Side-chain swaps in a minibinder against a SinR family protein

Target, a SinR family protein from Salinisphaera (possibly a single domain of it): MKNRFILVVDDATKEQRDEITQFFQEQQTGYWHWFKDTWLITDISQRWNSVSLRDAIQRLIPGVNTLILKVESGTDWAAFGRKEQFEWLHKTWND

Starting binder, 80 residues: SPARLPYSAAQLRAMGFSERQVRILEEEDPAIAARLVDFVKKNPEQAFAFFGGGPPDDDDEDPLAMFLRLLREGRIKLPN

Here is the predicted structure of the unmutated complex.
């Protein structure tokens, strides 16, 4: 069982967005980042909740408007885009 | 340490690396690239979770390139 989150930031710089992606790689957390301000996160070890993840992001990029939603297992999704963007959603998000 | 990456482009594509990612691996230090590819062979689902989530556009750093840079810099270690 794993936690799933949607992370959205507002008005972050490219450097700040790159820091977020780098943070998830350093934490060895699965992530999806095809939309500029949005990450989908798979937390296999269940190390985060919405509050603790928000706090981690705020330490990383202080003062950047941030929204975190925890998504329940089995929640459906729909997307429009390129086939390569869907593969991670099918293989990693849905699992 | 290998003097060159011991995997063909076809083998790398079969493991799920994109054409861009094959080029990234071919341009990397062969010893580091081989360690990364060996990790992918042993842990294909976990590796895809780390590298398959894509950048927002073509100008962004590829997830594999970032991972390799962090590995070179000693900021991450490959899981068992």
């Amino acid at each position: 069982m794993k936690n799933r989150f949607i992370l959205v930031v507002d008005d972050a710089t490219k450097e700040q967005r790159d820091e977020i992606t780098q943070f998830f790689q350093e934490q060895q957390t699965g992530y999806w980042h095809w939309f500029k301000d949005t990450w989908l996160i798979t937390d296999i070890s269940q190390r985060w909740n919405s509050v603790s993840l928000r706090d981690a992001i705020q330490r990383l990029i202080p003062g950047v408007n941030t929204l975190i939603l925890k998504v329940e297992s089995g929640t459906d999704w729909a997307a429009f885009g390129r086939k390569e963007q869907f593969e991670w959603l099918h293989k990693t998000w849905n699992d | 340490s290998p003097a060159r990456l011991p995997y063909s482009a076809a083998q790398l594509r079969a493991m799920g690396f994109s054409e861009r990612q094959v080029r990234i691996l071919e341009e990397e230090d062969p010893a580091i690239a081989a360690r990364l590819v060996d990790f992918v062979k042993k842990n294909p689902e976990q590796a895809f979770a780390f590298f398959g989530g894509g950048p927002p556009d073509d100008d962004d750093e590829d997830p594999l390139a970032m991972f390799l840079r962090l590995l070179r810099e000693g900021r991450i270690k490959l899981p068992n």

The site spanned a target helix carrying K14, D18, T21, Q22, Q25 and E26, a largely aromatic strand and loop from Y31 to K36, and another helix carrying E87, W88 and K91. The binder's fourth helix lay by Y31 and W88, the following loop ran along H33 to K36, and its fifth helix and tail faced Q22 to Q28.

All structures and outcomes here came from computation, and none was measured experimentally. Every swap was made in the binder, and each mutant was compared with the parent sequence, the best design up to that point.

1. G54N replaced a loop glycine that only grazed the target's H33 and W34. The swap was predicted to destabilize the complex. N54 settled against W34, but binder A49 lost its backbone hydrogen bond to target W88, and binder F48 left target K91. Adding a side chain may have shifted the loop and the helix before it.

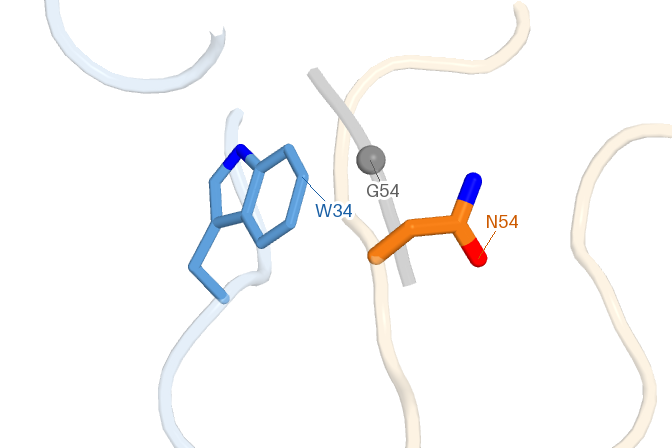
G54N beside target W34, with the old side chain in gray, the new one in orange and target residues in blue. Throughout, dashed lines are the polar contacts of just the one model drawn; a bond that most other predictions lack is treated as absent in the text.

2. P56S, M66L and R75H came together. P56 had lain along the target's H33 to K36, M66 had covered T21, Q22 and Q25, and R75 had formed a salt bridge with E26. Predicted affinity fell. S56 gained a backbone hydrogen bond with H33 but let go of F35 and K36, L66 missed Q22, and H75 hardly reached E26. Any of these losses could have been responsible.

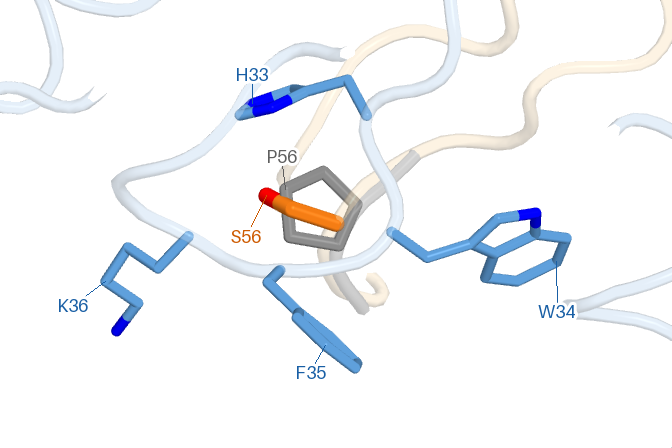
P56S with target H33, W34, F35 and K36.

3. P56S was next combined with F67H and L70M. Besides the proline's contacts along target H33 to K36, F67 had rested on target Q25 and hydrogen-bonded to it through the backbone, and L70 had touched Q22. The predicted effect was negative. S56 hydrogen-bonded to H33 but again left F35 and K36, H67 held Q25 by a hydrogen bond alone, and M70 moved to Q25 and E26. The polar contacts perhaps failed to repay the lost packing.

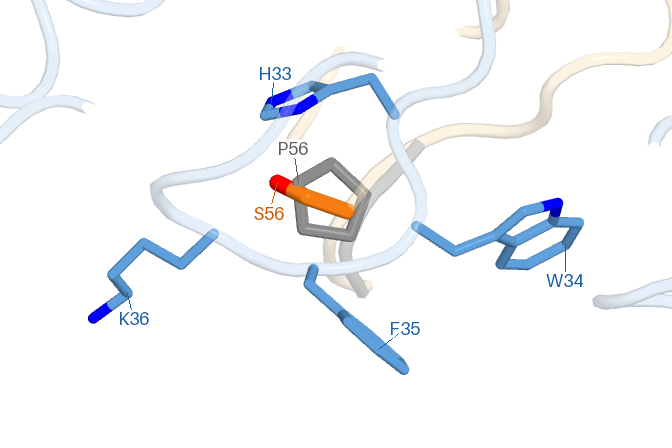
P56S beside the target loop of H33, W34, F35 and K36.

4. P55L, P63F and F67L changed a proline that brushed target H33 and W34, and two helix residues whose backbones hydrogen-bonded to target Q25. Predicted affinity fell sharply, and the binder could not be placed reliably. Losing prolines may have loosened the loop and the start of the fifth helix, though no swap could be singled out.

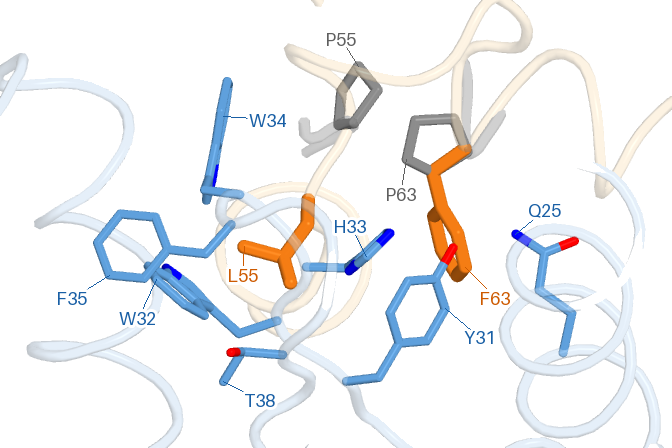
P55L and P63F, laid onto the parent's pose, near target Q25, Y31 to F35 and T38.

5. F48N, G54Q and M66Q altered the phenylalanine against target E87, W88 and K91, the glycine near H33 and W34, and the methionine across T21, Q22 and Q25. The mutant was predicted to destabilize the complex severely, and its position was uncertain. Polar amides in place of two hydrophobic side chains were a plausible cause, but G54Q could also have contributed.

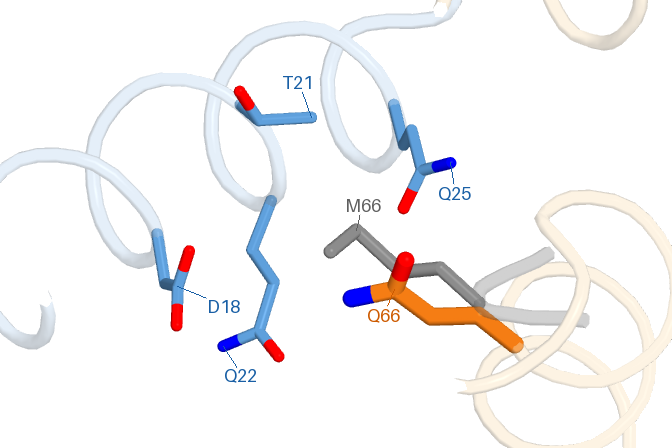
M66Q with target D18, T21, Q22 and Q25.

6. F67D, alone, replaced the ring resting on target Q25. The predicted effect was strongly negative, with no dependable binding arrangement. Aspartate is short, charged and poorly suited to helices, so it probably could neither cover Q25 nor support the binder's fold as the ring had.

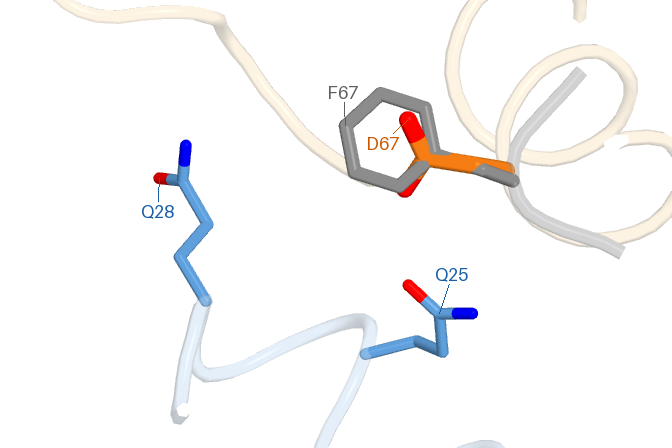
F67D near target Q25 and Q28.

7. F50N, G53R and F67Y were made together. F50 had leaned on target Q28 and T29, G53 had shared a backbone hydrogen bond with H33, and F67 had sat on Q25. Predicted affinity was about unchanged, so the parent sequence stayed. Y67 preserved the Q25 contacts, as a similar ring might. N50 made little contact, R53 lay against W34, and binder A49 lost its hydrogen bonds to target Y31 and W88. A new salt bridge from binder D60 to target R17 may have offset some losses.

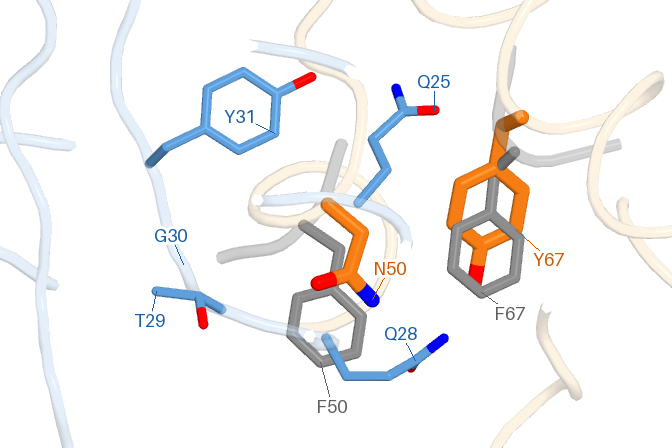
F50N and F67Y with target Q25, Q28, T29, G30 and Y31.

8. L70Y exchanged the leucine touching target Q22 for an aromatic residue. Predicted affinity dropped steeply, and no trustworthy placement emerged. The rigid ring may have been too bulky for the space between the helices.

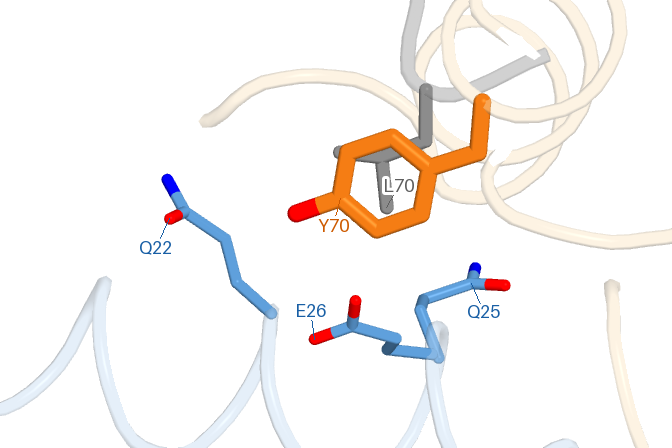
L70Y beside target Q22, Q25 and E26.

9. M15L, F48L and P55R were combined. M15 had no consistent target contact, F48 had lain against target E87, W88 and K91, and P55 had skimmed H33 and W34. The mutant was predicted to stabilize the complex and became the parent sequence. L15 stayed away from the target, L48 kept E87 and K91 but not W88, and R55 formed a backbone-to-backbone hydrogen bond with H33. Proline lacks the amide hydrogen that other residues can donate, so replacing it may have helped the chains pair, although credit could not be divided among the swaps.

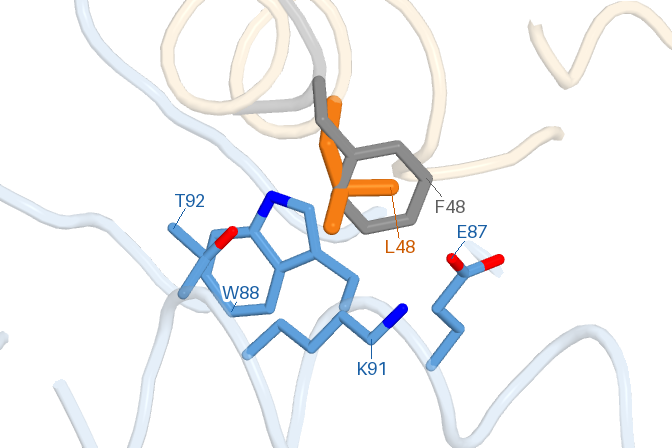
F48L with target E87, W88, K91 and T92.

10. R69Q replaced an arginine hydrogen-bonded to target Q22. The predicted effect was negative. Q69 made no lasting contact with the target, probably because the shorter side chain could not span the gap.

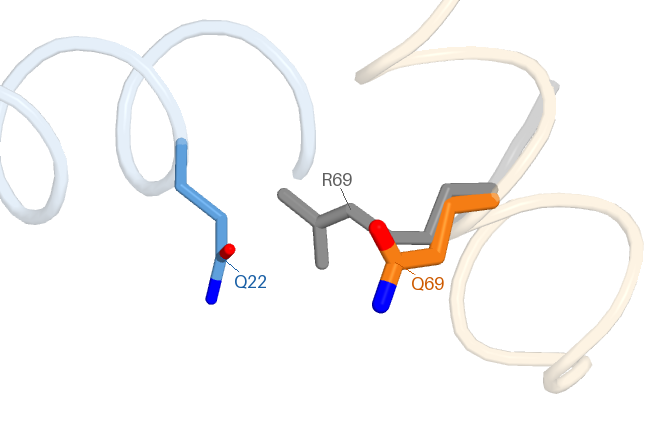
R69Q and target Q22.

11. P56D, L70M and I76M changed the residues lying against target H33 to K36, Q22 and E26, respectively. They were predicted to destabilize the complex greatly, leaving the binder's position unresolved. A carboxylate may have suited the aromatic loop poorly, but the methionines could not be ruled out.

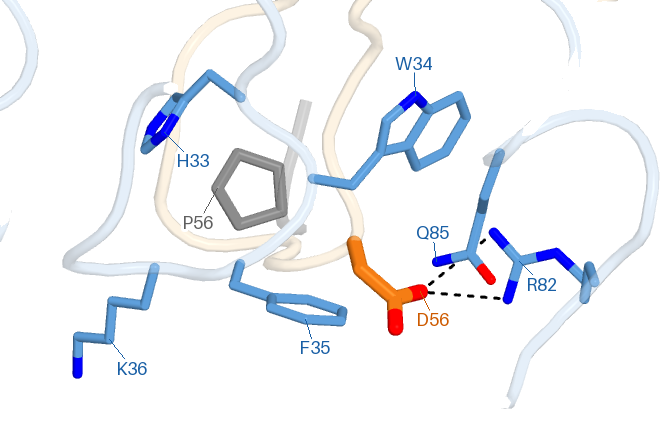
P56D with target H33 to K36, R82 and Q85.

12. F67E put a glutamate in place of the ring on target Q25. Predicted affinity fell by a wide margin. E67 hydrogen-bonded to Q25 without resting on it, and farther off the binder lost contacts with target T29, W34 and W88. Together with F67D and the tyrosine mutant, this suggested that the position needed an uncharged, bulky surface more than a polar partner for Q25.

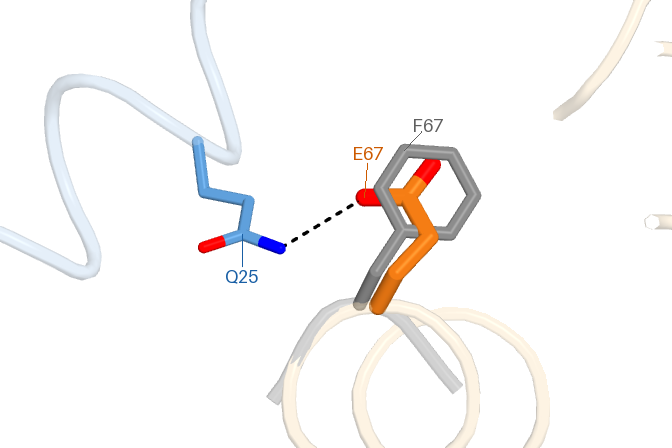
F67E and target Q25.

13. G53A added a methyl group to a glycine whose backbone, in this parent, hydrogen-bonded to target H33 and W34. The predicted effect was large and negative. A53 kept the H33 bond and touched Y31, but lost the bond to W34. The methyl may have disturbed the close backbone fit. Size alone was not an adequate explanation, since arginine had been tolerated here alongside other swaps in the earlier parent.

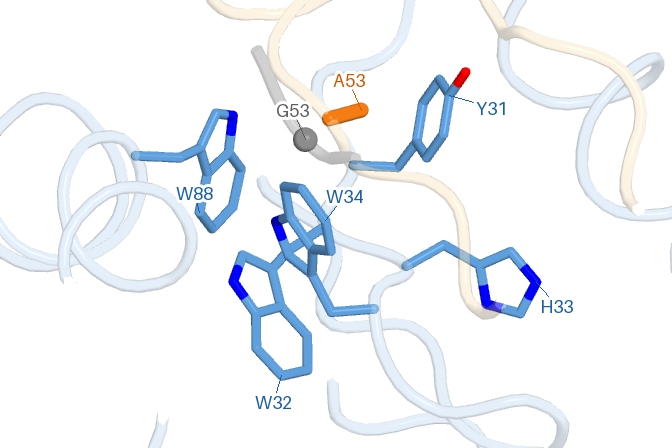
G53A among target Y31, W32, H33, W34 and W88.

14. D59E lengthened an acidic loop residue that had no regular target partner. The swap was predicted to destabilize the complex. E59 formed a hydrogen bond to target K14 involving the backbone, binder D60 switched its salt bridge from target K14 to R17, and binder D57 paired with target K36. Contacts from the binder's fourth helix to target T29 and W88 were also rearranged or lost. This mixture did not clearly explain the result.

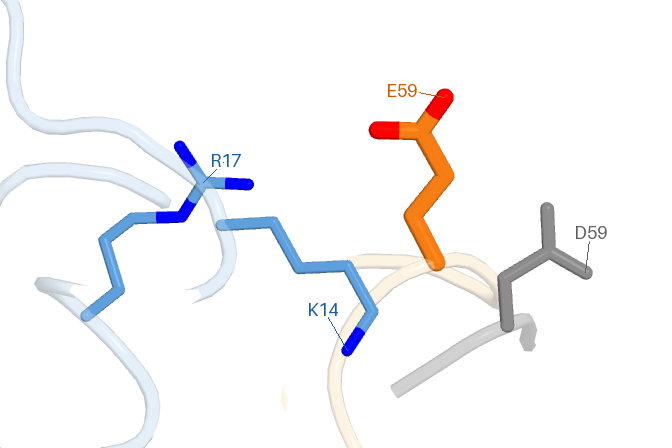
D59E near target K14 and R17.

15. I32V, G54E and M66Y changed a residue away from the interface, the glycine skirting target Y31, H33 and W34, and the methionine over T21, Q22 and Q25. Predicted affinity fell heavily, and the modelled arrangement was unreliable. Crowding at binder position 54 or 66 was possible, as was a weakened binder core.

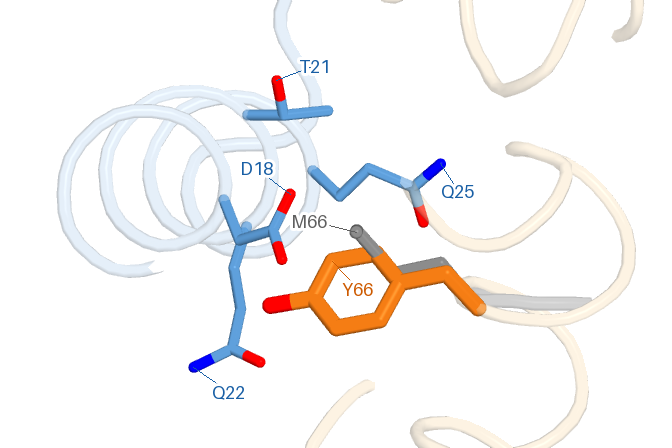
M66Y, laid onto the parent's pose, with target D18, T21, Q22 and Q25.

16. I76V trimmed a methyl group from the isoleucine against target E26. Predicted affinity rose, and the swap was carried into the parent sequence. V76 still touched E26, binder R75 now rested on it too, and binder L70 reached target Q25 as the ring of binder F67 eased away. The smaller side chain may have let its neighbors settle closer to the target helix.

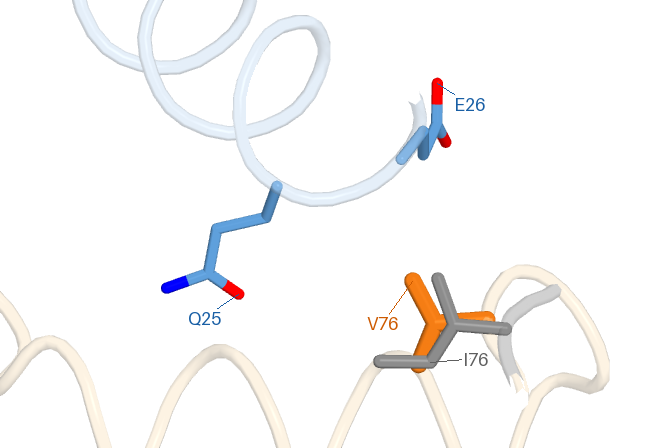
I76V with target Q25 and E26.

17. A49G removed the methyl group from a helical residue whose backbone hydrogen-bonded to target Y31 and W88. It was predicted to destabilize the complex markedly. G49 kept only the Y31 bond, while binder L48 left target E87 and binder G53 lost its bond to target W34. Glycine's flexibility probably weakened the helix end that positioned these contacts.

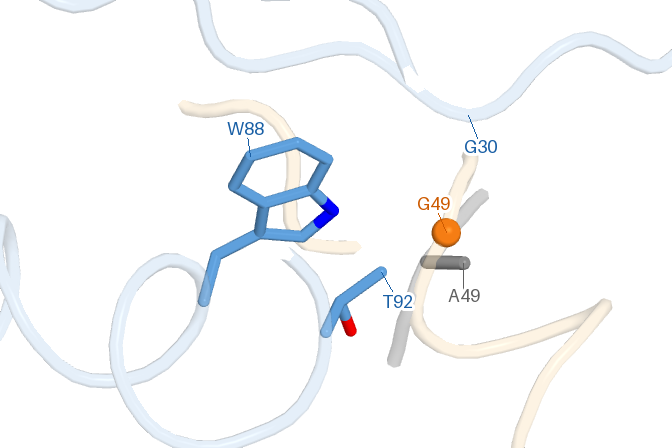
A49G near target G30, W88 and T92.

18. L70K replaced the leucine now lying against target Q22 and Q25. The predicted effect was strongly negative. K70 hydrogen-bonded to Q22 and formed a salt bridge with E26, but left Q25. Binder R69 lost its bond to target Q22, binder R75 no longer rested on E26, and binder A49 lost its bond to target Y31. The lysine seemingly competed for partners the arginines already served, while giving up leucine's hydrophobic fit.

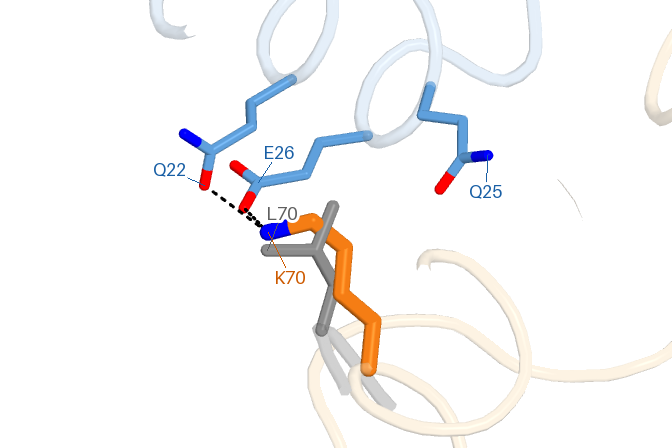
L70K with target Q22, Q25 and E26.

The best design was mutant 16, which carried M15L, F48L, P55R and I76V. Its predicted affinity was far above that of the starting binder, and its interface was modelled with confidence.

Final binder: SPARLPYSAAQLRALGFSERQVRILEEEDPAIAARLVDFVKKNPEQALAFFGGGRPDDDDEDPLAMFLRLLREGRVKLPN

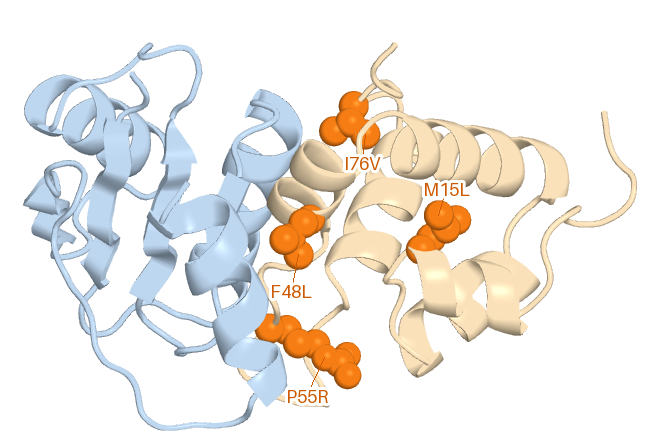
The whole final complex, with the target in pale blue, the binder in pale orange and side chains that differ from the start as orange spheres.

Along the target's Y31 to W34, the predictions favored close backbone pairing, carried by binder A49, G53 and R55. They favored alanine at binder position 49 and glycine at 53 and 54. P56 covered target H33 to K36 and L48 met target E87 and K91, though these positions changed only alongside others.

Against target T21 to E26, the predictions favored well-sized hydrophobic binder residues: an aromatic ring at 67, leucine at 70, valine at 76 and, less certainly, methionine at 66. Long polar reach from binder R69 to target Q22 and salt bridges from binder R75 and D60 to target E26 and K14 completed the interface. The predictions argued against acids at binder position 67, tyrosine or lysine at 70, glycine at 49, and trading a snug hydrophobic contact for an extra hydrogen bond or salt bridge.